Q: How can a nanobody grip a surface that mixes aromatic rings, exposed backbone and charged side chains? That is the problem posed by this site on the SirB1 N-terminal domain-containing protein of Hemiselmis andersenii.

Target: MQVVAAINRVMFDELGFKGNEGEYYDPRNSFVTEVLRRRMGIPITLALVYVCVAERLGLRVQGVNAPSHFLLRVRDTMGGGTGGDGHYFIDVFNKGKVMSLDGVQVLLTALGWAPFGRIQLPECPPRSLFARMLRNLTAVYQAAGQTSSFILCLSQLLEVVRATDGESVEHYEQQIDEYRWTSSARILNP

Starting nanobody: DVQLVESGGGLVQPGGSLRLSCAASGDTFSNADFGWYRQAPGKQRELVATIDMFDDSFYADSVKGRFTISRDNAKNTVYLQMNSLRPEDTAVYYCNAKPKRSPHSFDAYWGQGTLVTVSS

A model of the two together, with the target as the first chain:
């Protein structure tokens, strides 16, 4: 795929975009402006940059959720695929490495999942990608104990979920109330 | 360190249901990915379902549509709801936690297992 090879050369080889393996949980990895500035990110934000570039070049690219990872999928309209599935996958966290479905299985094994049989890899629509960025950021801030940033990210996530799936919002509303009450109790009782 | 304790296993008739629980202790629950594995006598351990820290779930084809994995971060617990059980689902079920998402991390924590027997 000539377009993919060109994107990979410019984005990963020339501009030096890469996964932030050393500081994977740095919250800056989840902000596209910081990813663009620093040329470092996580699979989700690197994928967002890749998709934006690909769409401007007329290449249709889909996000795909995977255990502990996030990939891009491209349909091979030239019919040069691997034994009839007609798709290939791009690992933007690994410099745009192109993989067959079998290659994805090797990747999942390397991530510590030893699947026996096929694992379903659901599509991640573009609006869901934003929700995934926010979920990652809430996890990062919660693990770091940064309560104010965590509550802010949860509030933004609630708005995104409210716009797409109203039934799940109650969980986030309860979390926000619990953290807000706990933070107020600490202020009142230092 | 993460400690995992499975519960909810037992004897059930074909077509029945069980709900497994995996209670986690330690400071890494909310940023960990979890999985349920099973091992039947004389067979290799196999992946049943995973749930990542983003609440995205993934299933082996053999259980999709019958099993549901979920997590409750407030209770530090992962669940496996098993419906329409079959004799081939008989196995020891293990909970597994992976606290790091880095491609270079292979650290995993395992529970003791809970036995599920599906027998008529």
């Amino acid at each position: 795929m000539q377009v993919v090879a060109a994107i990979n050369r410019v984005m990963f080889d020339e501009l030096g975009f890469k996964g932030n393996e050393g500081e994977y949980y740095d919250p800056r990895n989840s902000f596209v402006t910081e990813v663009l500035r620093r040329r470092m990110g996580i699979p989700i934000t690197l994928a967002l940059v890749y998709v934006c570039v690909a769409e401007r070049l007329g290449l249709r690219v889909q996000g795909v959720n995977a255990p502990s990872h996030f990939l891009l999928r491209v349909r091979d309209t030239m019919g040069g695929g691997t034994g009839g599935d007609g798709h290939y996958f791009i690992d933007v966290f690994n410099k745009g490495k192109v993989m067959s479905l079998d290659g994805v299985q090797v990747l999942l094994t390397a991530l510590g999942w030893a699947p026996f049989g096929r694992i379903q890899l659901p599509e991640c629509p573009p609006r869901s990608l934003f929700a995934r960025m926010l979920r990652n950021l809430t996890a990062v801030y919660q693990a770091a104990g940064q309560t104010s940033s965590f509550i802010l990210c949860l509030s933004q996530l609630l708005e995104v979920v409210r716009a797409t799936d109203g039934e799940s919002v109650e969980h986030y509303e309860q979390q926000i109330d619990e953290y807000r009450w706990t933070s107020s109790a600490r202020i009142l009782n230092p | 360190d993460v400690q995992l304790v499975e519960s909810g296993g037992g004897l059930v008739q074909p077509g029945g249901s069980l709900r497994l629980s995996c209670a986690a202790s330690g400071d890494t629950f909310s940023n960990a990915d979890f999985g349920w594995y099973r091992q039947a006598p004389g067979k290799q351990r196999e992946l049943v379902a995973t749930i990542d820290m983003f609440d995205d779930s993934f299933y082996a084809d053999s259980v999709k549509g019958r099993f549901t994995i979920s997590r409750d971060n407030a209770k530090n617990t992962v669940y496996l709801q098993m419906n329409s059980l079959r004799p081939e689902d008989t196995a020891v079920y293990y909970c597994n936690a992976k606290p790091k998402r880095s491609p270079h991390s292979f650290d995993a924590y395992w529970g003791q297992g809970t036995l599920v027997t599906v027998s008529s």

A: It has to cover greasy patches while satisfying the polar groups beside them. All structures and binding effects here are computed, not measured. Numbering is sequential along each chain, not an antibody scheme. Substitutions are always in the nanobody, and the partners they touch are the target's.

Q: With the starting design as the baseline, what does isoleucine in place of Lys98 do?

A: This CDR3 lysine lies against Gly112 and Trp113, hydrogen-bonding to the Gly112 backbone. The design ranks about the same, so the baseline stays. Isoleucine keeps both neighbours without the bond, and the pose shifts, letting the nanobody's Tyr37 bond to the Ala114 backbone. Gains and losses may cancel.

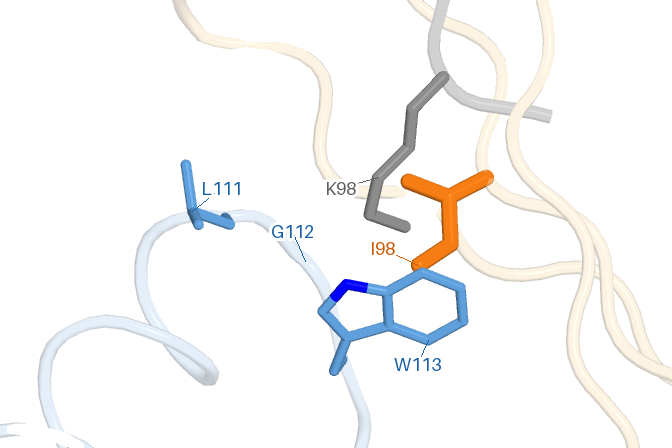
Isoleucine in place of Lys98 near Gly112 and Trp113, with the old side chain gray, the new one orange and target residues blue. Each close-up shows one of several predicted models, with close polar atoms joined by dashes; some don't hold up in repeat predictions, and the text doesn't count them.

Q: And tryptophan in place of Asp33, with serine in place of Phe58?

A: Asp33, in CDR1, bonds to Ser68 and touches Trp113; Phe58, in CDR2, covers Asn65, Ala66, Pro67 and Pro122. The modelled interaction gets much weaker, with no reliable placement. Crowding at 33 or lost cover at 58 could be responsible.

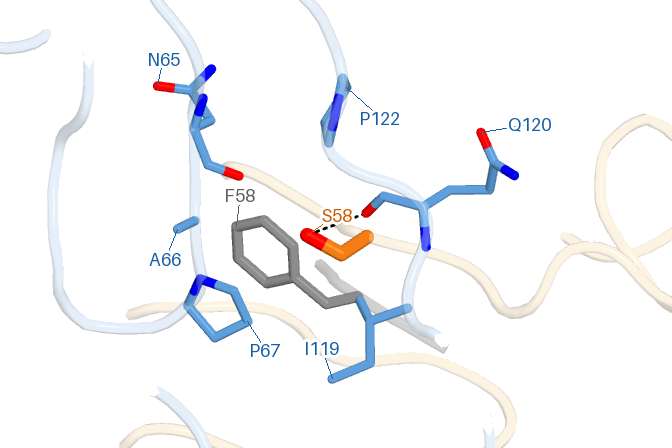
Serine in place of Phe58, with Asn65, Ala66, Pro67 and Pro122.

Q: What about leucine in place of Arg101?

A: This CDR3 arginine rests on Tyr24 and bonds to Tyr25 and the Ser68 backbone, though it sits near the like-charged Arg132. The substitution is predicted to impair binding. Leucine finds no lasting partner, suggesting that arginine's reach and hydrogen bonds outweigh any repulsion.

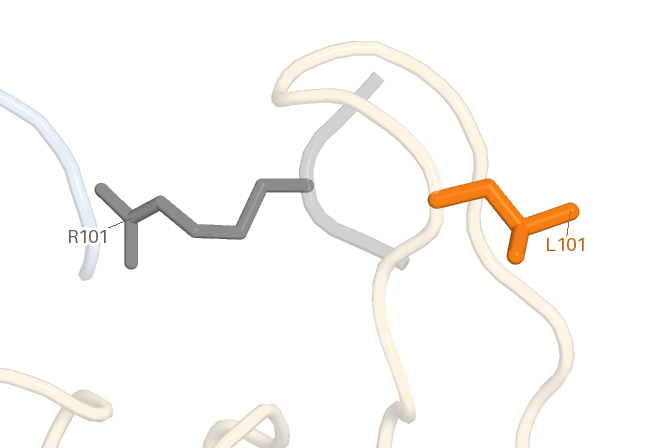
Leucine in place of Arg101, with no target residue close enough to draw.

Q: Valine in place of Phe106?

A: That CDR3 ring leans on Ala110. The design ranks lower. Valine only grazes Ala110, perhaps being too short to replace the ring's contact.

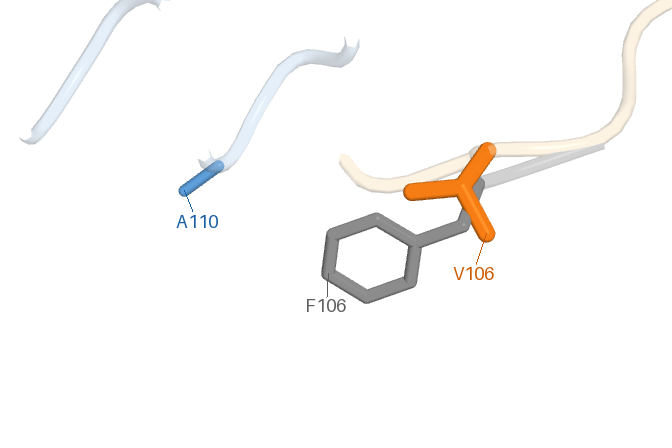
Valine in place of Phe106, with Ala110.

Q: How about threonine in place of Phe54 and tryptophan in place of Lys98?

A: Phe54, in CDR2, lies along Arg132, Arg135 and Asn136, while Lys98 meets Gly112 and Trp113. The pair is predicted to impair binding severely, and the docking becomes uncertain. Either the lost ring or the added bulk might explain it.

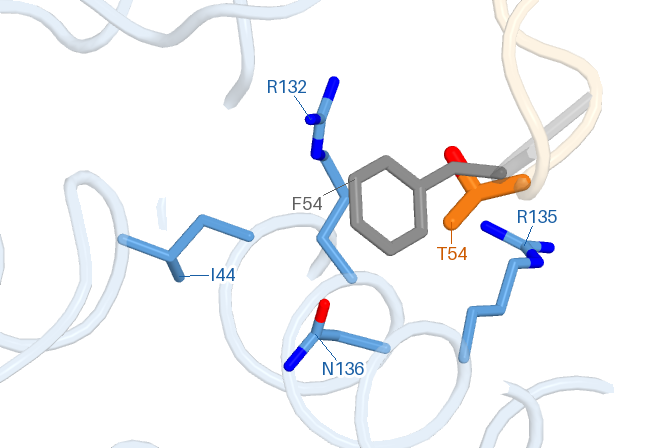
Threonine in place of Phe54, laid onto the earlier pose, with Arg132, Arg135 and Asn136.

Q: Glutamine in place of Asp33?

A: Aspartate there contacts Ser68 and Trp113. This design ranks far lower and has no dependable pose. As with tryptophan, a longer side chain may not fit.

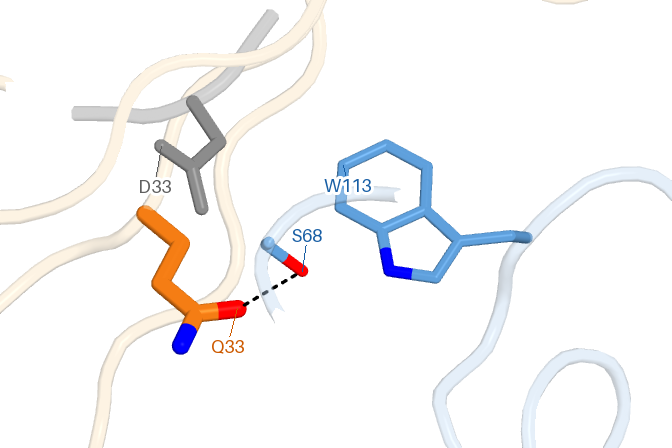
Glutamine in place of Asp33, with Ser68 and Trp113.

Q: Phenylalanine in place of Met53, together with isoleucine in place of Lys98?

A: Met53, in CDR2, only brushes Asn136 and Ala139; Lys98 has its bond to Gly112. The modelled interaction gets stronger, and this becomes the baseline. Phe53 reaches Tyr25, Ala139, Val140 and Ala143, Ile98 stays against Gly112 and Trp113, and the nanobody's Phe54 gains Tyr24 and Ile42. Since isoleucine alone was neutral, the ring filling a nonpolar patch probably supplies the gain.

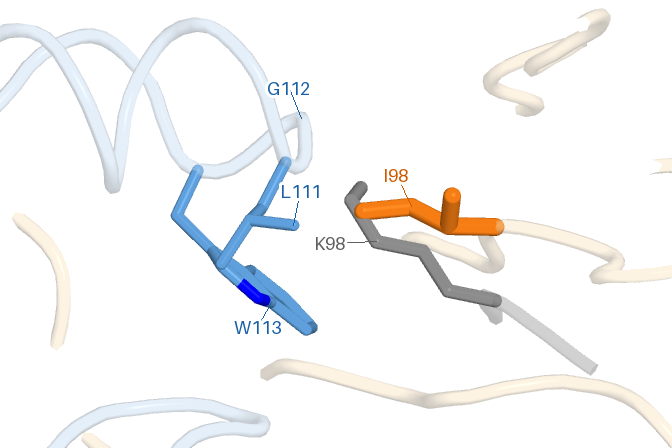
Isoleucine in place of Lys98, with Leu111, Gly112 and Trp113.

Q: Serine in place of Asp33, plus arginine in place of Asp55?

A: Asp33 meets Ser68 and Trp113, whereas Asp55, in CDR2, scarcely reaches Arg135 and His171. Together they are predicted to improve binding, and both enter the baseline. Serine gives up the Ser68 bond but stays against Trp113, and arginine hydrogen-bonds to Gln142. Compactness at 33 and reach at 55 could each help.

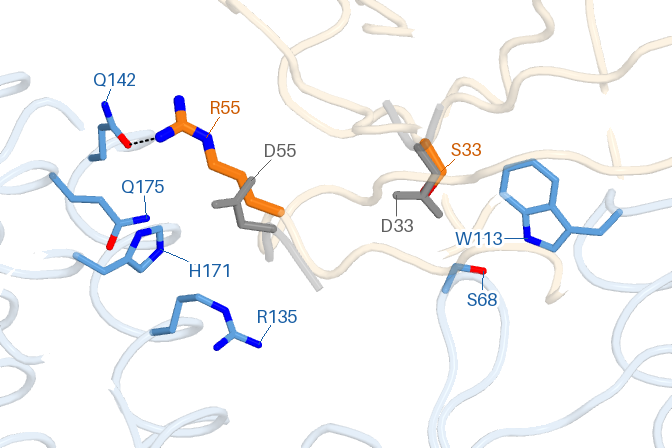
Serine in place of Asp33 and arginine in place of Asp55, with Ser68, Trp113, Arg135 and Gln142.

Q: Phenylalanine in place of Pro103?

A: This CDR3 proline touches Glu21. The ranking hardly moves, and proline stays. The ring adds Phe93, Leu107 and Leu111, and the contacts don't explain why that brings no benefit.

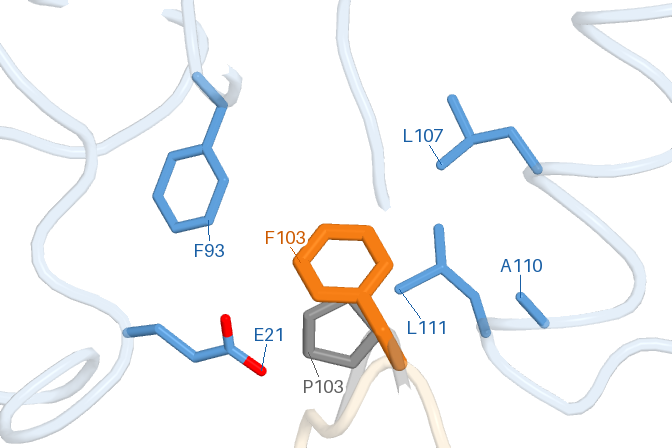
Phenylalanine in place of Pro103, with Glu21, Phe93, Leu107 and Leu111.

Q: What happens with glutamine in place of Phe54?

A: The ring now nestles among Tyr24, Ile42, Asn136 and Val140. The modelled interaction gets far weaker, leaving the nanobody without a trustworthy position. A polar amide probably cannot replace a ring in this largely hydrophobic spot, which also fits the threonine result.

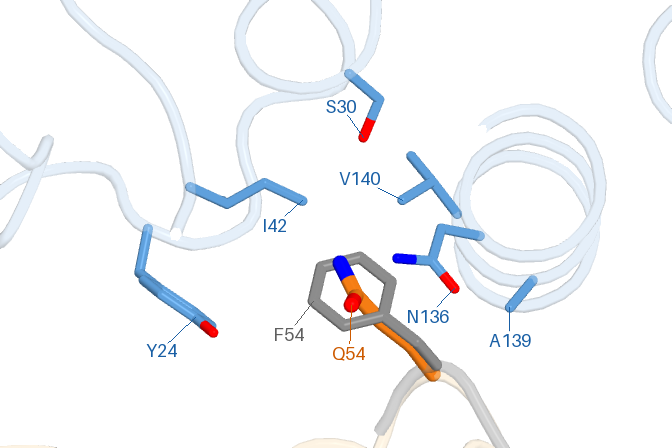
Glutamine in place of Phe54, laid onto the earlier pose, with Tyr24, Ile42, Asn136 and Val140.

Q: Histidine in place of Pro103 and arginine in place of Phe106?

A: Pro103 sits by Glu21, and Phe106 now rests on Thr109. Predicted binding is essentially unchanged, as is the baseline. Histidine hydrogen-bonds to Glu21 while arginine holds nothing steadily, so the effects may offset, or both may be small.

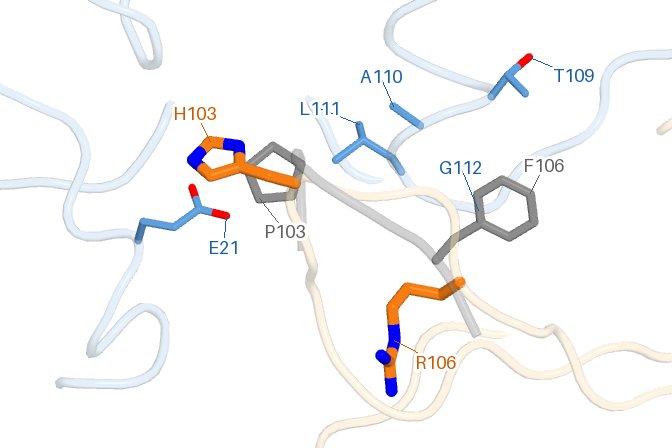
Histidine in place of Pro103 and arginine in place of Phe106, with Glu21, Thr109 and Ala110.

Q: Glycine in place of Phe53, with proline in place of Ile98?

A: Phe53 contacts Tyr25 and Ala143; Ile98 contacts Gly112 and Trp113. The design ranks much lower. Glycine only skims Tyr25 and Ala139. Proline keeps isoleucine's partners, but the nanobody's Arg101 loses its backbone bond to Tyr25. The missing ring is a likely cause, though proline may also distort CDR3.

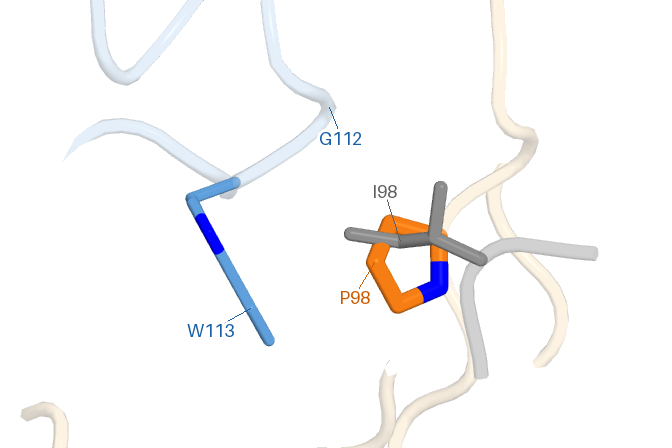
Proline in place of Ile98, with Gly112 and Trp113.

Q: Proline in place of Phe106?

A: The ring's partner is Thr109. This substitution is predicted to improve binding and joins the baseline. Proline settles against Leu111 and Gly112, and the nanobody's Ser105 gains a backbone-to-backbone hydrogen bond with Ala110. Proline may hold the loop in a shape that valine and arginine do not encourage.

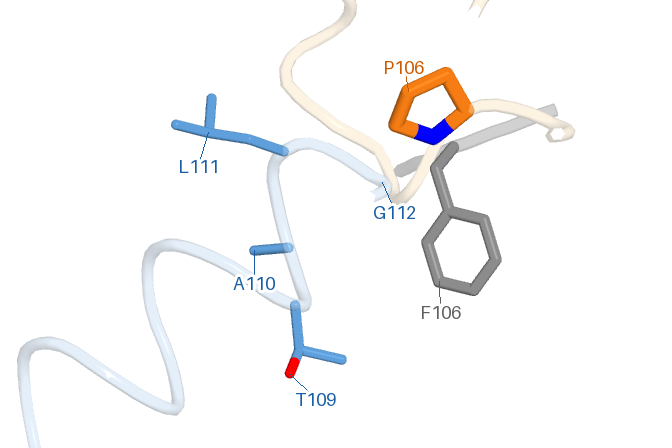
Proline in place of Phe106, with Thr109, Ala110, Leu111 and Gly112.

Q: Proline in place of Phe58 and glutamine in place of Ser105?

A: Phe58 spans Asn65 to Pro67 and Pro122, and Ser105 makes that backbone bond. The modelled interaction gets weaker. Proline retains only Pro67, and glutamine hardly meets Ala110. Either loss could matter.

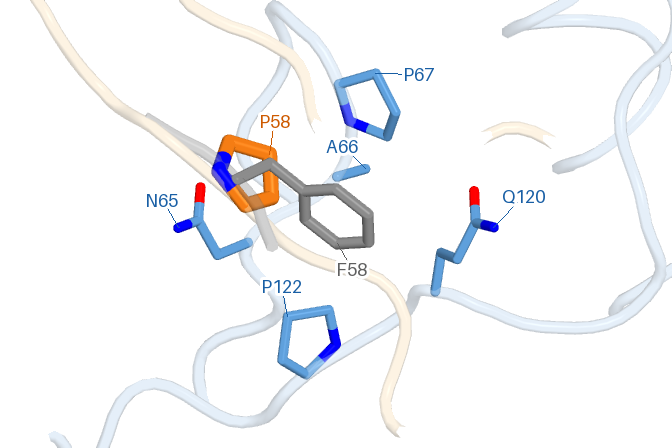
Proline in place of Phe58, with Asn65, Ala66, Pro67 and Pro122.

Q: And proline in place of Arg101?

A: Arginine now bonds to Tyr24, Tyr25, His69 and the Ser68 backbone. The design ranks lower. Proline keeps only a faint touch on Tyr25, and like leucine it lacks the side-chain donors this polar cluster seems to need.

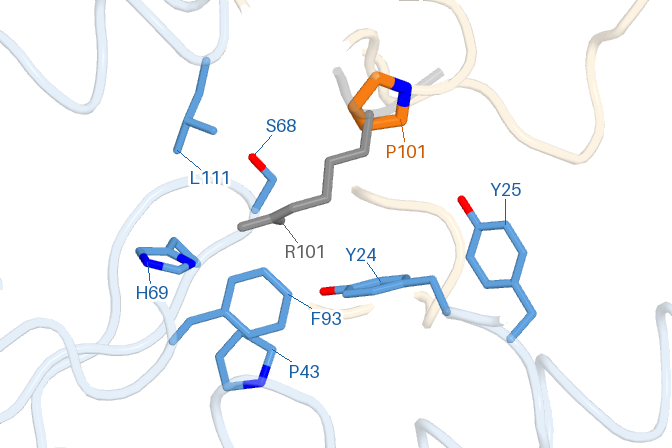
Proline in place of Arg101, with Tyr24, Tyr25, Ser68 and His69.

Q: Arginine in place of Gly35?

A: This CDR1 glycine lies just within reach of Trp113. The substitution is predicted to impair binding greatly, and no credible pose emerges. A long, charged side chain probably intrudes where Trp113 sits.

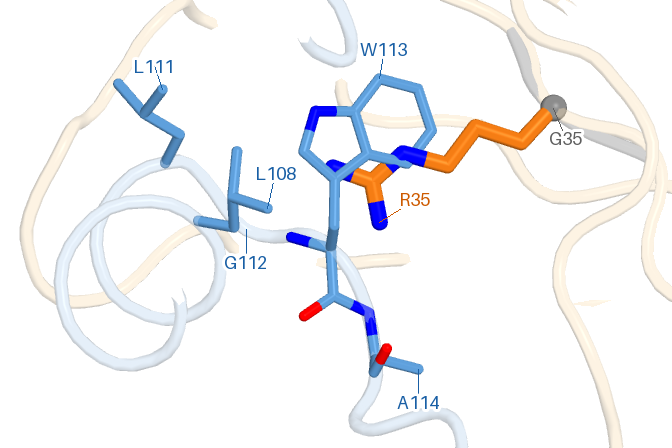
Arginine in place of Gly35, laid onto the earlier pose, with Leu111, Gly112 and Trp113.

Q: Which design is best overall?

A: The one carrying Ser33, Phe53, Arg55, Ile98 and Pro106. It ranks far higher than the start, with a confidently predicted interface.

Final nanobody: DVQLVESGGGLVQPGGSLRLSCAASGDTFSNASFGWYRQAPGKQRELVATIDFFRDSFYADSVKGRFTISRDNAKNTVYLQMNSLRPEDTAVYYCNAIPKRSPHSPDAYWGQGTLVTVSS

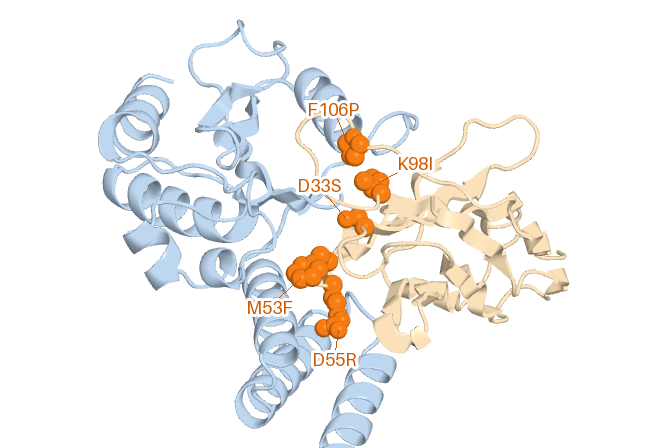
The final complex, target pale blue and nanobody pale orange, with side chains that differ from the start as orange spheres.

Q: What does this target want from a binder?

A: The predictions favor CDR2 rings: Phe53 against the target's Tyr25, Phe54 against Tyr24 and Ile42, and, less certainly, Phe58 over Pro67 and Pro122. They favor Arg101 bonding into the cluster around Tyr24 and His69, and Pro106 beside Leu111, with the Ser105 backbone meeting Ala110. Around the target's Trp113, they prefer small residues at 33 and 35 and accept isoleucine or lysine at 98. At the polar edge, the best model has Arg55 reaching Gln142 and Asp56 pairing with Arg132 and Arg135, though neither is tested alone. Position 103 appears tolerant. They disfavor bulk at 33 or 35, stripping the CDR2 rings, and nonpolar replacements at 101.